# Antibody Fv variants against a bacterial STAS domain-containing protein

The target is a bacterial STAS domain-containing protein: MLKITTLIHTESTTFRLEGRLAGPWVQELERCWVSTVDMRKKHPFSVDLSAVTYVDSEGKDLLKKIHQQGATLVASGCLTSSIVKEITQSVRSGERMKGLDGC

The starting Fv, numbered sequentially along each chain: VH: QVQLVQSGAEVKKPGSSVKVSCKASGYDSWYYYIHWVRQAPGQGLEWMGEILVVLNKADYNQRFKGRVTITADESTSTAYMELSSLRSEDTAVYYCARPLNLKIGALAIWGQGTLVTVSS VL: DIVMTQTPLSLSVTPGQPASISCRSSQSLLFSKGRSSLHWYLQKPGQSPQLLIYEVSNRFSGVPDRFSGSGSGTDFTLKISRVEAEDVGVYYCMQDLQDPYTFGQGTKLEIK

Here is the predicted structure of the unmutated complex.
Amino acid sequence: MLKITTLIHTESTTFRLEGRLAGPWVQELERCWVSTVDMRKKHPFSVDLSAVTYVDSEGKDLLKKIHQQGATLVASGCLTSSIVKEITQSVRSGERMKGLDGC
Amino acid sequence: QVQLVQSGAEVKKPGSSVKVSCKASGYDSWYYYIHWVRQAPGQGLEWMGEILVVLNKADYNQRFKGRVTITADESTSTAYMELSSLRSEDTAVYYCARPLNLKIGALAIWGQGTLVTVSS
Amino acid sequence: DIVMTQTPLSLSVTPGQPASISCRSSQSLLFSKGRSSLHWYLQKPGQSPQLLIYEVSNRFSGVPDRFSGSGSGTDFTLKISRVEAEDVGVYYCMQDLQDPYTFGQGTKLEIK
Repeated sequence: MLKITTLIHTESTTFRLEGRLAGPWVQELERCWVSTVDMRKKHPFSVDLSAVTYVDSEGKDLLKKIHQQGATLVASGCLTSSIVKEITQSVRSGERMKGLDGC
Repeated sequence: QVQLVQSGAEVKKPGSSVKVSCKASGYDSWYYYIHWVRQAPGQGLEWMGEILVVLNKADYNQRFKGRVTITADESTSTAYMELSSLRSEDTAVYYCARPLNLKIGALAIWGQGTLVTVSS
Repeated sequence: DIVMTQTPLSLSVTPGQPASISCRSSQSLLFSKGRSSLHWYLQKPGQSPQLLIYEVSNRFSGVPDRFSGSGSGTDFTLKISRVEAEDVGVYYCMQDLQDPYTFGQGTKLEIK
């Protein structure tokens, strides 16, 4: 089960994810992202992974695509920080993980 | 290695319609726009519209609204531009192009162009 | 519509010399801190346009470093530090800030 909350601010948009980014929920996130980007192309995007408990391989691939398109991935926990590090290392564009804490 | 391959040149009579195809080949992601840009002989570039392929959602330059229809077939990685009620002023090379990504509309990949000649 | 105005419309340059092309927009192209929706293309004779510079100053893959872009707000410049024969063609600026997306009229570069 994945809950996707879209937080729209004056000049930015954040997707807050809660639960498991896996199975059919990966496709649901993808459609939400594409639709929102189309409506708000010039707004900065963030994906807040702080409440994510699990990400499958397709979910990681999607997060990589989202990040490569310029979105910031936000994490605050050992699991989600590790996932962001894995994804960010493959891009290596100078973008830094946010919300890292000690494990 | 993505390439955009367009359909061949066409000669049309005034009042008819033309439909130009644009097929993406090579490695690809279906999260993209296809834009259509035309260039009359000896003239500059004119943006006609775009389609977000995965949503089959088109947006048009209002100069062409009512005459241009942009569609896509995701299963064949092909976009189409149809221009109706053709006039001699519509004689141009028609390009499809693909931007860098969903957010940056800098047109990074261009088709080879399709010459459409409208003559009576 | 955002009007894009290029100057000069034609430029004749001795090989090895610099060239500079100006593009002005009828309104600011700034959409985010330090980011503007301004791009540059080269159309060589008989070819499709090709992307040179995106978002003012970022060189696209494979573009020689003799090409550079600068500017902000409404005033943008493309520079070629040393013009070569392969640089001949028509240069266009373009904005994608708002619909319809618009191009400048083009600047034809020739070797003299």

Every structure here is computed, and every judgment of binding comes from a predicted interface rather than a measurement.

## CDR-L1, CDR-H1 and CDR-H2

In round 1, light-chain K33->D is predicted to be unfavorable for binding. The lysine, in CDR-L1, has no consistent contact with the target, and the aspartate variant cannot be placed with confidence, so the contacts do not explain the loss. The starting design remains the running best.

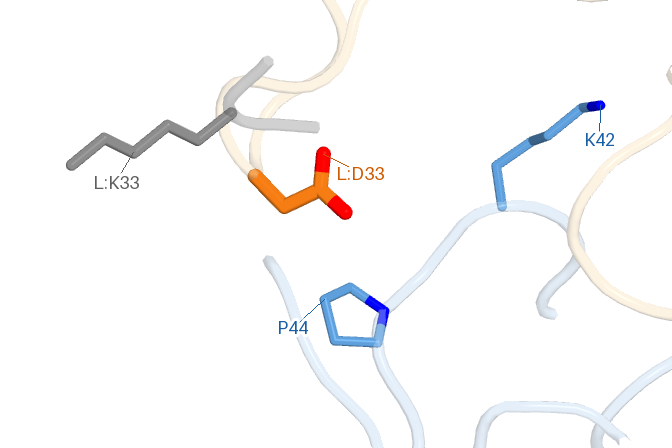
Light-chain K33->D near target K42 and P44, with the old side chain gray, the new one orange and target residues blue. In every panel, a dashed line is a polar contact in that particular model; only those that persist from model to model count as bonds in the text.

If heavy-chain Y31->W is made, as in round 2, the binder is expected to bind better. This CDR-H1 tyrosine hydrogen-bonds to target E30 and rests against E30 and K65. Tryptophan keeps all of that and also reaches target W33, V34, L62, I66 and Q69. The larger ring probably helps by covering more of this partly hydrophobic helical surface. The edit is carried forward.

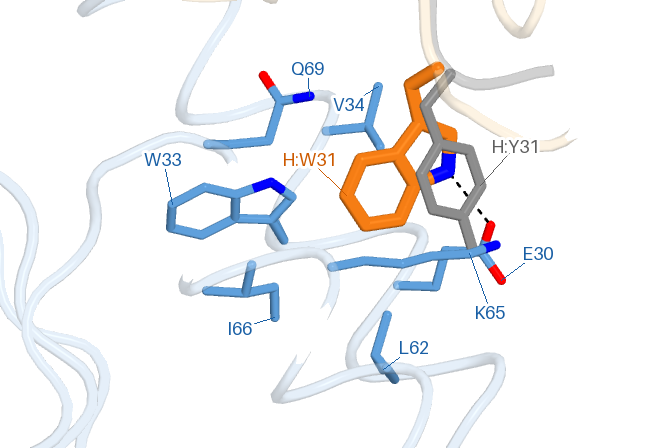
Heavy-chain Y31->W among target E30, W33, V34, L62, K65, I66 and Q69.

After heavy-chain Y33->F in round 3, the binder shows a large predicted loss in affinity relative to the running best. The tyrosine lies against target K41 and hydrogen-bonds to D38 and K41. The variant has no reliable pose, but since only the hydroxyl is removed, that polar group appears to matter between these charged residues. Tyrosine stays.

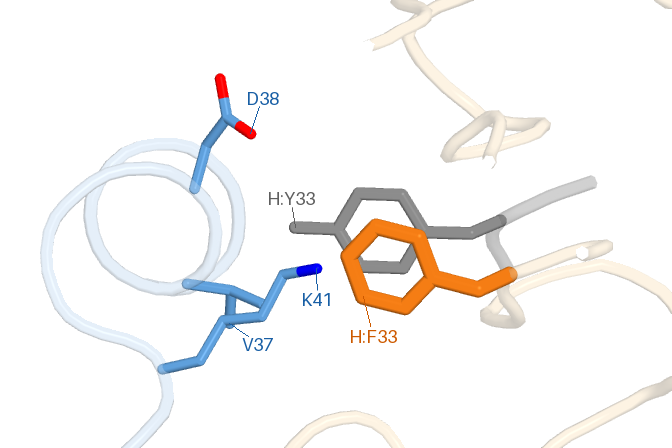
Heavy-chain Y33->F beside target V37, D38 and K41.

Round 4 tries heavy-chain L52->Y, which is computed to be favorable for binding. Like the leucine, this CDR-H2 tyrosine sits against target V34 and D38, and it adds a hydrogen bond to the V34 backbone. Nearby, heavy-chain L102 regains a contact with target W33. An aromatic ring may simply fill this spot along the helix better. The edit joins the running best.

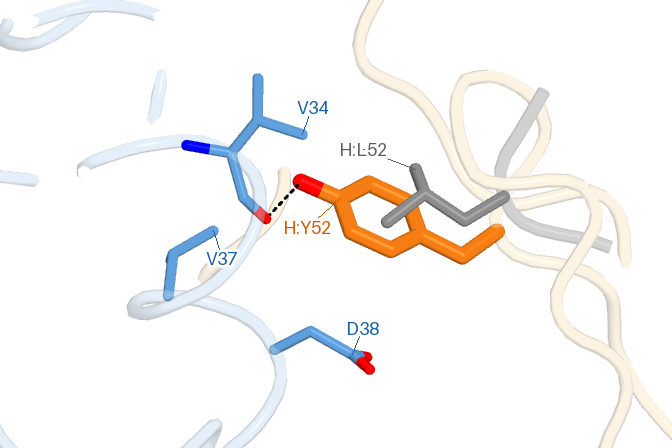
Heavy-chain L52->Y with target V34, V37 and D38.

With light-chain F31->Q, in round 5, the binder is predicted to bind far worse. The CDR-L1 phenylalanine leans on K42 in a target loop, and with glutamine the model finds no convincing placement. A lysine has a long hydrocarbon stem, which a flat ring probably covers better than a polar amide can. Phenylalanine is retained.

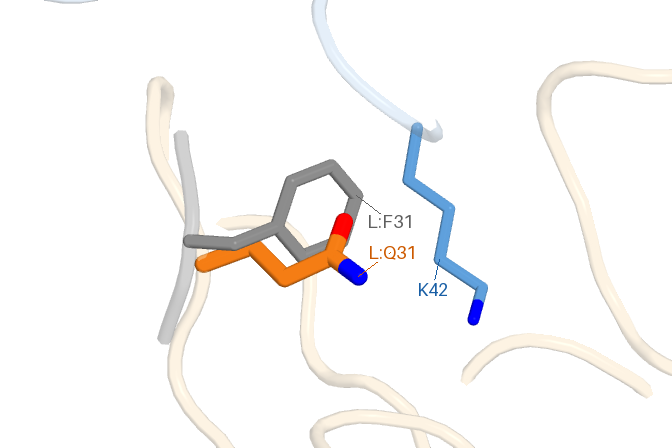
Light-chain F31->Q next to target K42.

## CDR-H3 and its neighbors

Round 6 combines heavy-chain L102->N and K103->Y with light-chain S37->L, and modelled affinity falls below that of the running best. Asparagine keeps the leucine's contacts with target V37 and Q69 but loses W33. Tyrosine settles against target H43 and P44, giving up the lysine's hydrogen bonds to the backbone of R40, K41 and H43. The light-chain leucine touches target K42 where serine had hydrogen-bonded to it. Any of these exchanges could be costly, and none is kept.

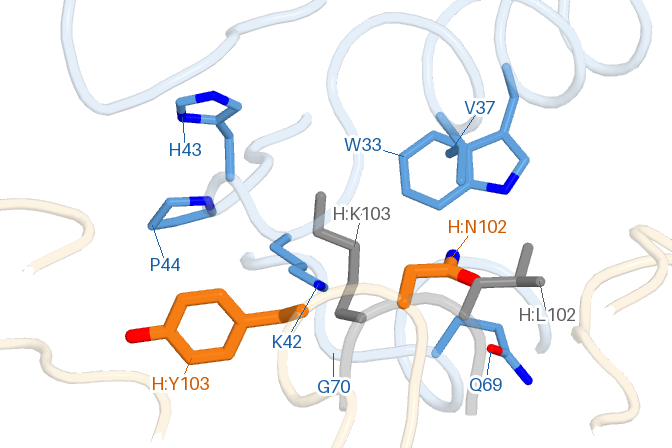
Heavy-chain K103->Y and L102->N with target W33, V37, H43, P44 and Q69.

In round 7, heavy-chain W31->F, Y52->F and K103->W together are predicted to be strongly unfavorable for binding. The variant's pose is uncertain, so we can reason only from what is removed: the broad indole on the target helices, the hydroxyl bonded to the target V34 backbone, and the amine bonded to the target loop around K41. Their effects cannot be separated, and the running best stands.

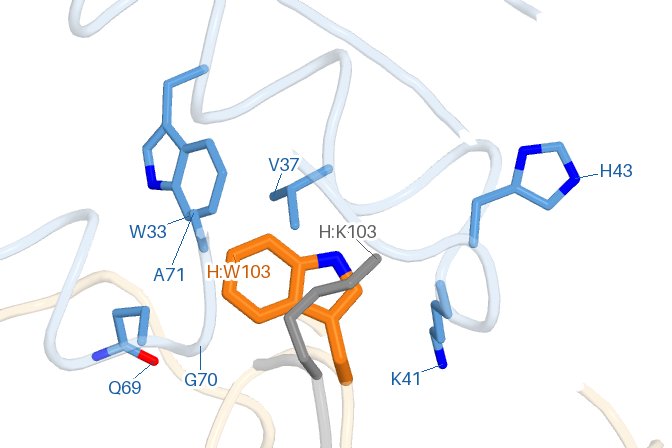
Heavy-chain K103->W, laid onto the earlier design's pose, with target W33, V37, K41, H43, Q69 and G70.

If heavy-chain L55->F and N101->Y are made with light-chain L97->E, as in round 8, the binder is expected to bind far worse. The original residues touch target V34, Q69 and, only faintly, K42, respectively. Larger rings might crowd the helices, but no trustworthy pose emerges to test that idea or to single out an edit. All three are dropped.

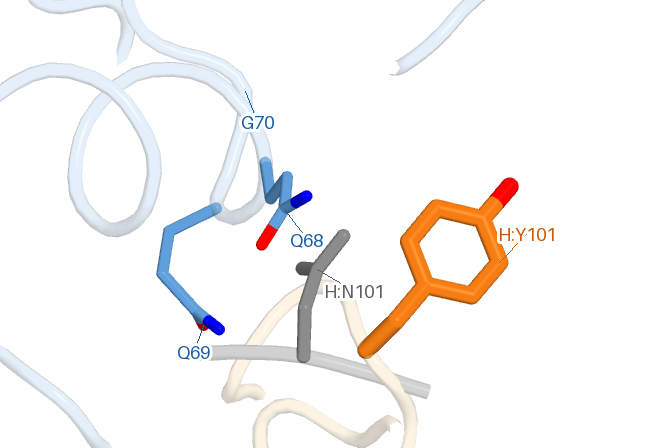
Heavy-chain N101->Y near target Q68, Q69 and G70.

After round 9's heavy-chain Y52->F and K103->E and light-chain D96->S, computed affinity is far below that of the running best. Phenylalanine still covers target V34 and D38 but cannot make the backbone hydrogen bond. Glutamate loses the lysine's bonds to the target loop, as one would expect when an acceptor replaces a donor. Serine gives up the CDR-L3 salt bridge to target K42. The combined loss of polar pairing is a plausible cause, and the set is discarded.

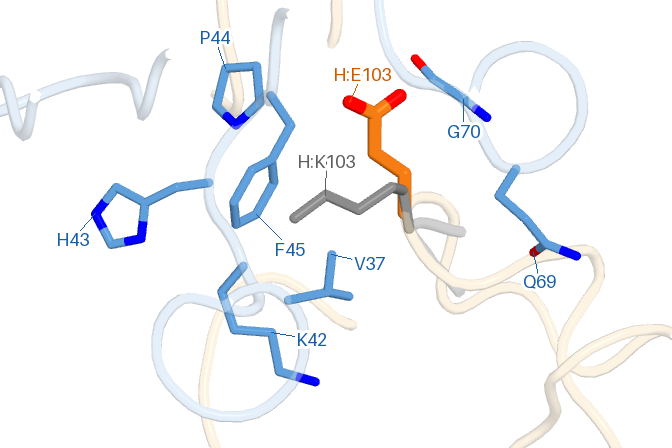
Heavy-chain K103->E with target V37, K42, H43, P44, Q69 and G70.

## The helical face and the adjoining loop

In round 10, heavy-chain W31->Y is predicted to be strongly unfavorable for binding. Tyrosine holds on to target E30, W33 and V34 but no longer reaches L62, K65, I66 or Q69. This agrees with round 2 and suggests that, in these surroundings, it takes the indole to span both helices well. The running best keeps its tryptophan.

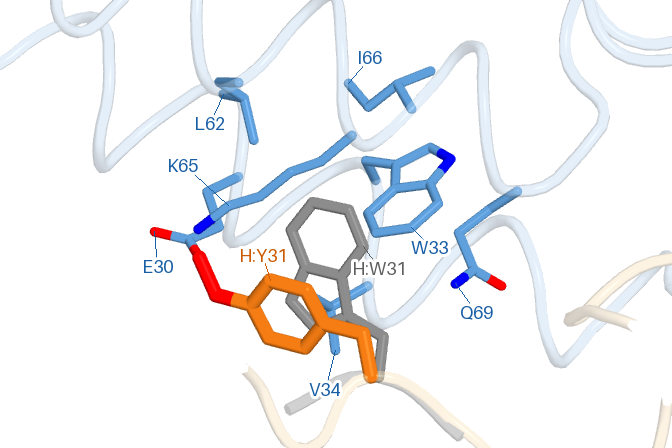
Heavy-chain W31->Y facing target E30, W33, V34, L62, K65, I66 and Q69.

When round 11 makes heavy-chain W30->K and W31->Y along with light-chain K33->D, the binder is predicted to bind better. Heavy-chain W30 has no stable contact going into this round, whereas lysine forms a salt bridge with target E30. Heavy-chain Y31 covers less than tryptophan but retains target E30, W33, V34 and K65, and heavy-chain D28 now pairs with K65. Light-chain D33 meets target P44. Some hydrogen bonds disappear, including heavy-chain Y33 to target D38 and heavy-chain Y52 to target V34.

Two of these edits fared worse alone, so context matters. The new salt bridges may compensate for the smaller ring, but the lysine is never tested by itself and cannot take sole credit. All three edits are carried forward.

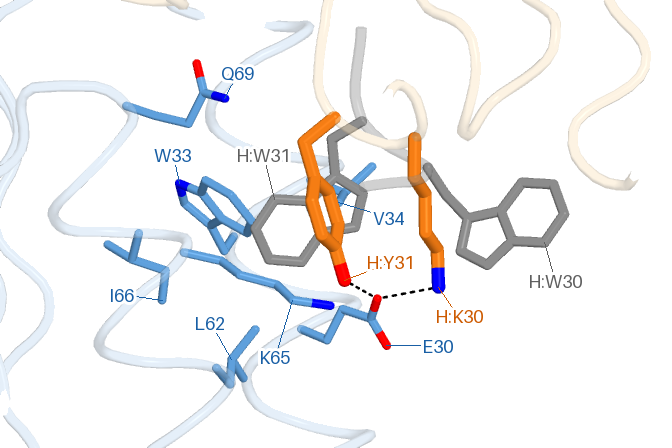
Heavy-chain W31->Y and W30->K with target E30, W33, V34, K65 and Q69.

After heavy-chain L102->I in round 12, the binder shows a modelled loss in affinity relative to the running best. Isoleucine preserves the contacts with target V37 and Q69, including the backbone hydrogen bond, but misses W33, as asparagine did in round 6. With size and hydrophobicity nearly unchanged, the position of the branch probably matters. Leucine stays.

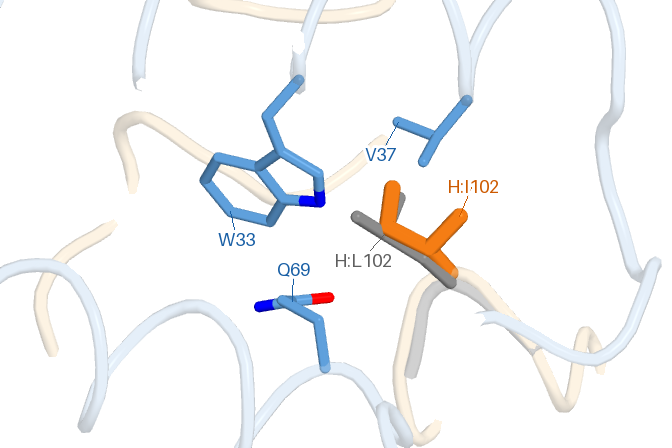
Heavy-chain L102->I against target W33, V37 and Q69.

## Around target V34, D38 and K41

Round 13's edit, heavy-chain K57->F, is computed to be highly unfavorable for binding. This CDR-H2 lysine lies along target D38 and forms a salt bridge with it. The variant cannot be positioned reliably, but phenylalanine has no charge to offer the aspartate, which is the likely problem. The lysine is kept.

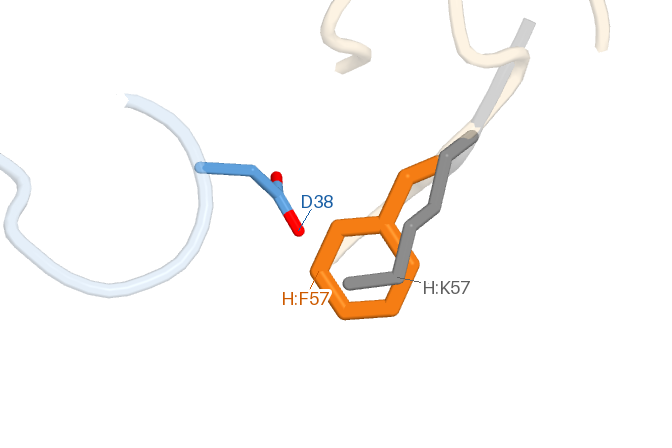
Heavy-chain K57->F beside target D38.

If heavy-chain Y52->W is made, as in round 14, the binder is expected to bind about equally well. Both rings cover target V34, V37 and D38. Together with round 4, this suggests that the position rewards aromatic surface and, in this background, does not depend on the tyrosine hydroxyl. The running best is unchanged.

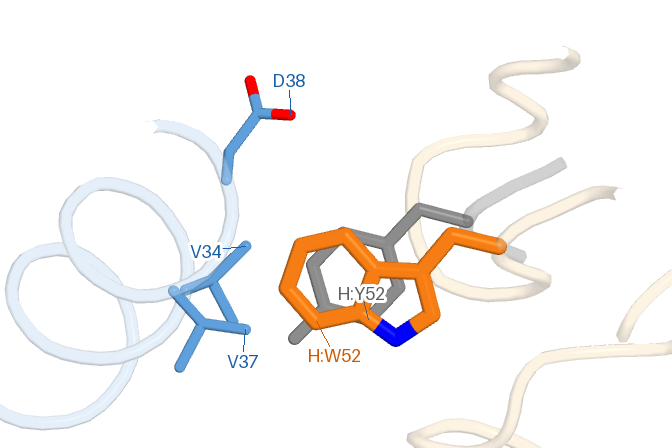
Heavy-chain Y52->W with target V34, V37 and D38.

Round 15 brings heavy-chain Y32->A and V54->I together with light-chain Y101->I, and predicted affinity drops relative to the running best. Alanine loses the tyrosine's contact with target Q69, and the light-chain isoleucine loses a hydrogen bond to target K42. Heavy-chain I54 touches target V34 just as valine does. The tyrosine replacements are the likelier culprits, though neither is isolated, and nothing is carried forward.

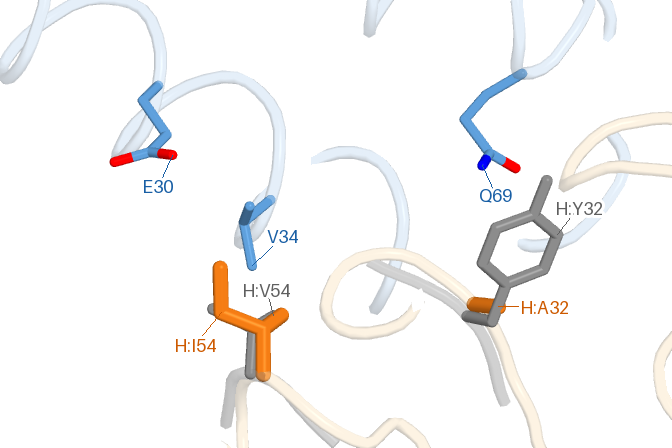
Heavy-chain V54->I and Y32->A near target E30, V34 and Q69.

In round 16, heavy-chain Y31->W, L55->Q and K103->R are predicted to be strongly unfavorable as a set. Tryptophan again reaches target L62 and Q69, but this time makes no hydrogen bond to E30. Glutamine trades the leucine's packing against target V34 and D38 for a bond to the V34 backbone. Arginine only grazes the target, as the lysine now does too. The salt bridges from heavy-chain D28 to target K65 and heavy-chain D59 to target K41 also vanish. Wider packing apparently does not make up for these losses, and the edits are set aside.

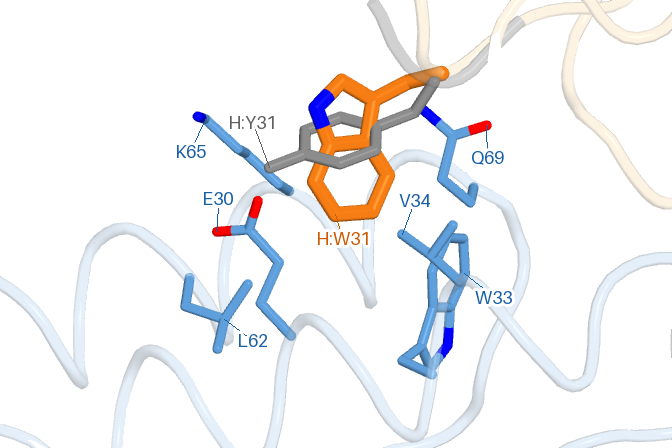
Heavy-chain Y31->W among target E30, W33, V34, L62, K65 and Q69.

With heavy-chain Y33->R, in round 17, the binder is expected to bind far worse. Arginine still lies against target K41, but it puts a positive charge beside another, and repulsion probably contributes. Farther off, heavy-chain D28 and Y32 lose their contacts with target K65 and Q69, respectively, and light-chain S32 loses its hydrogen bond to target H43. Tyrosine remains.

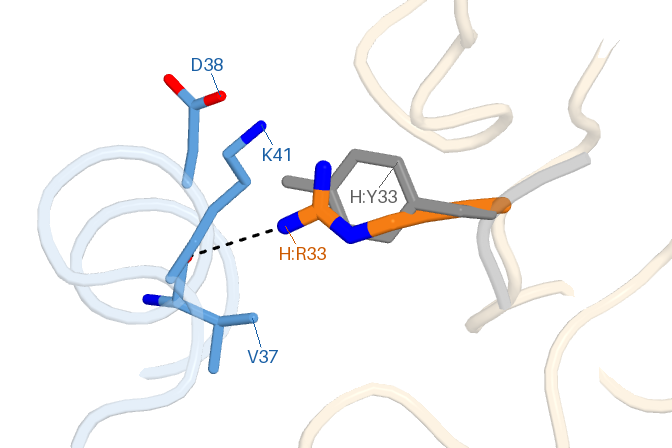
Heavy-chain Y33->R beside target V37, D38 and K41.

## The whole interface

The best design overall is the round 11 variant, which ranks far above the start in predicted binding and has a confidently modelled interface. It differs from the start by heavy-chain W30->K and L52->Y and light-chain K33->D.

Its sequence: VH: QVQLVQSGAEVKKPGSSVKVSCKASGYDSKYYYIHWVRQAPGQGLEWMGEIYVVLNKADYNQRFKGRVTITADESTSTAYMELSSLRSEDTAVYYCARPLNLKIGALAIWGQGTLVTVSS VL: DIVMTQTPLSLSVTPGQPASISCRSSQSLLFSDGRSSLHWYLQKPGQSPQLLIYEVSNRFSGVPDRFSGSGSGTDFTLKISRVEAEDVGVYYCMQDLQDPYTFGQGTKLEIK

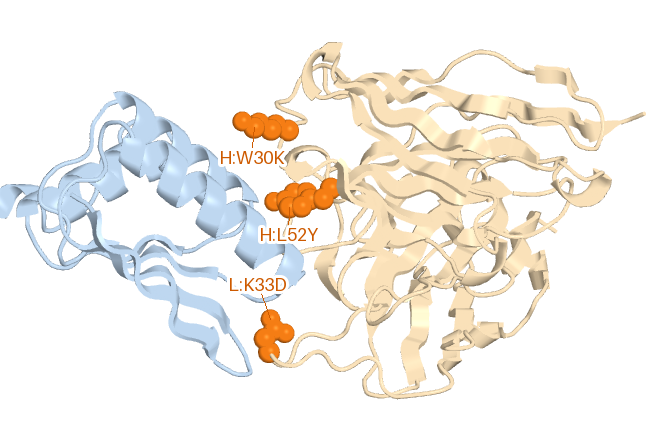
The whole final complex, with the target pale blue, the binder pale orange and side chains that differ from the start as orange spheres.

On the target's helices, the predictions favor hydrophobic packing bordered by complementary charges. Heavy-chain 52 does best with tyrosine or tryptophan over target V34, V37 and D38, and heavy-chain 102 with a leucine that reaches target W33. Heavy-chain 31 suits an aromatic residue that can hydrogen-bond to target E30. Tryptophan wins the single-edit comparisons there, while the best design uses tyrosine alongside heavy-chain K30 and light-chain D33. Around this patch, heavy-chain D28, K30 and K57 pair with target K65, E30 and D38, respectively.

At the target's loop, the predictions favor acidic and aromatic partners for the lysines. Heavy-chain E50, D59 and Y33 surround target K41, while light-chain D96, F31 and Y101 hold target K42.

The clearest things to avoid, on these predictions, are removing the hydroxyl or adding a positive charge at heavy-chain 33, exchanging the charge at heavy-chain 57 for a hydrophobic ring, moving the branch at heavy-chain 102, and replacing the ring at light-chain 31 with a polar amide. Lysine is also the safer choice at heavy-chain 103, although its replacements were only ever tried alongside other edits.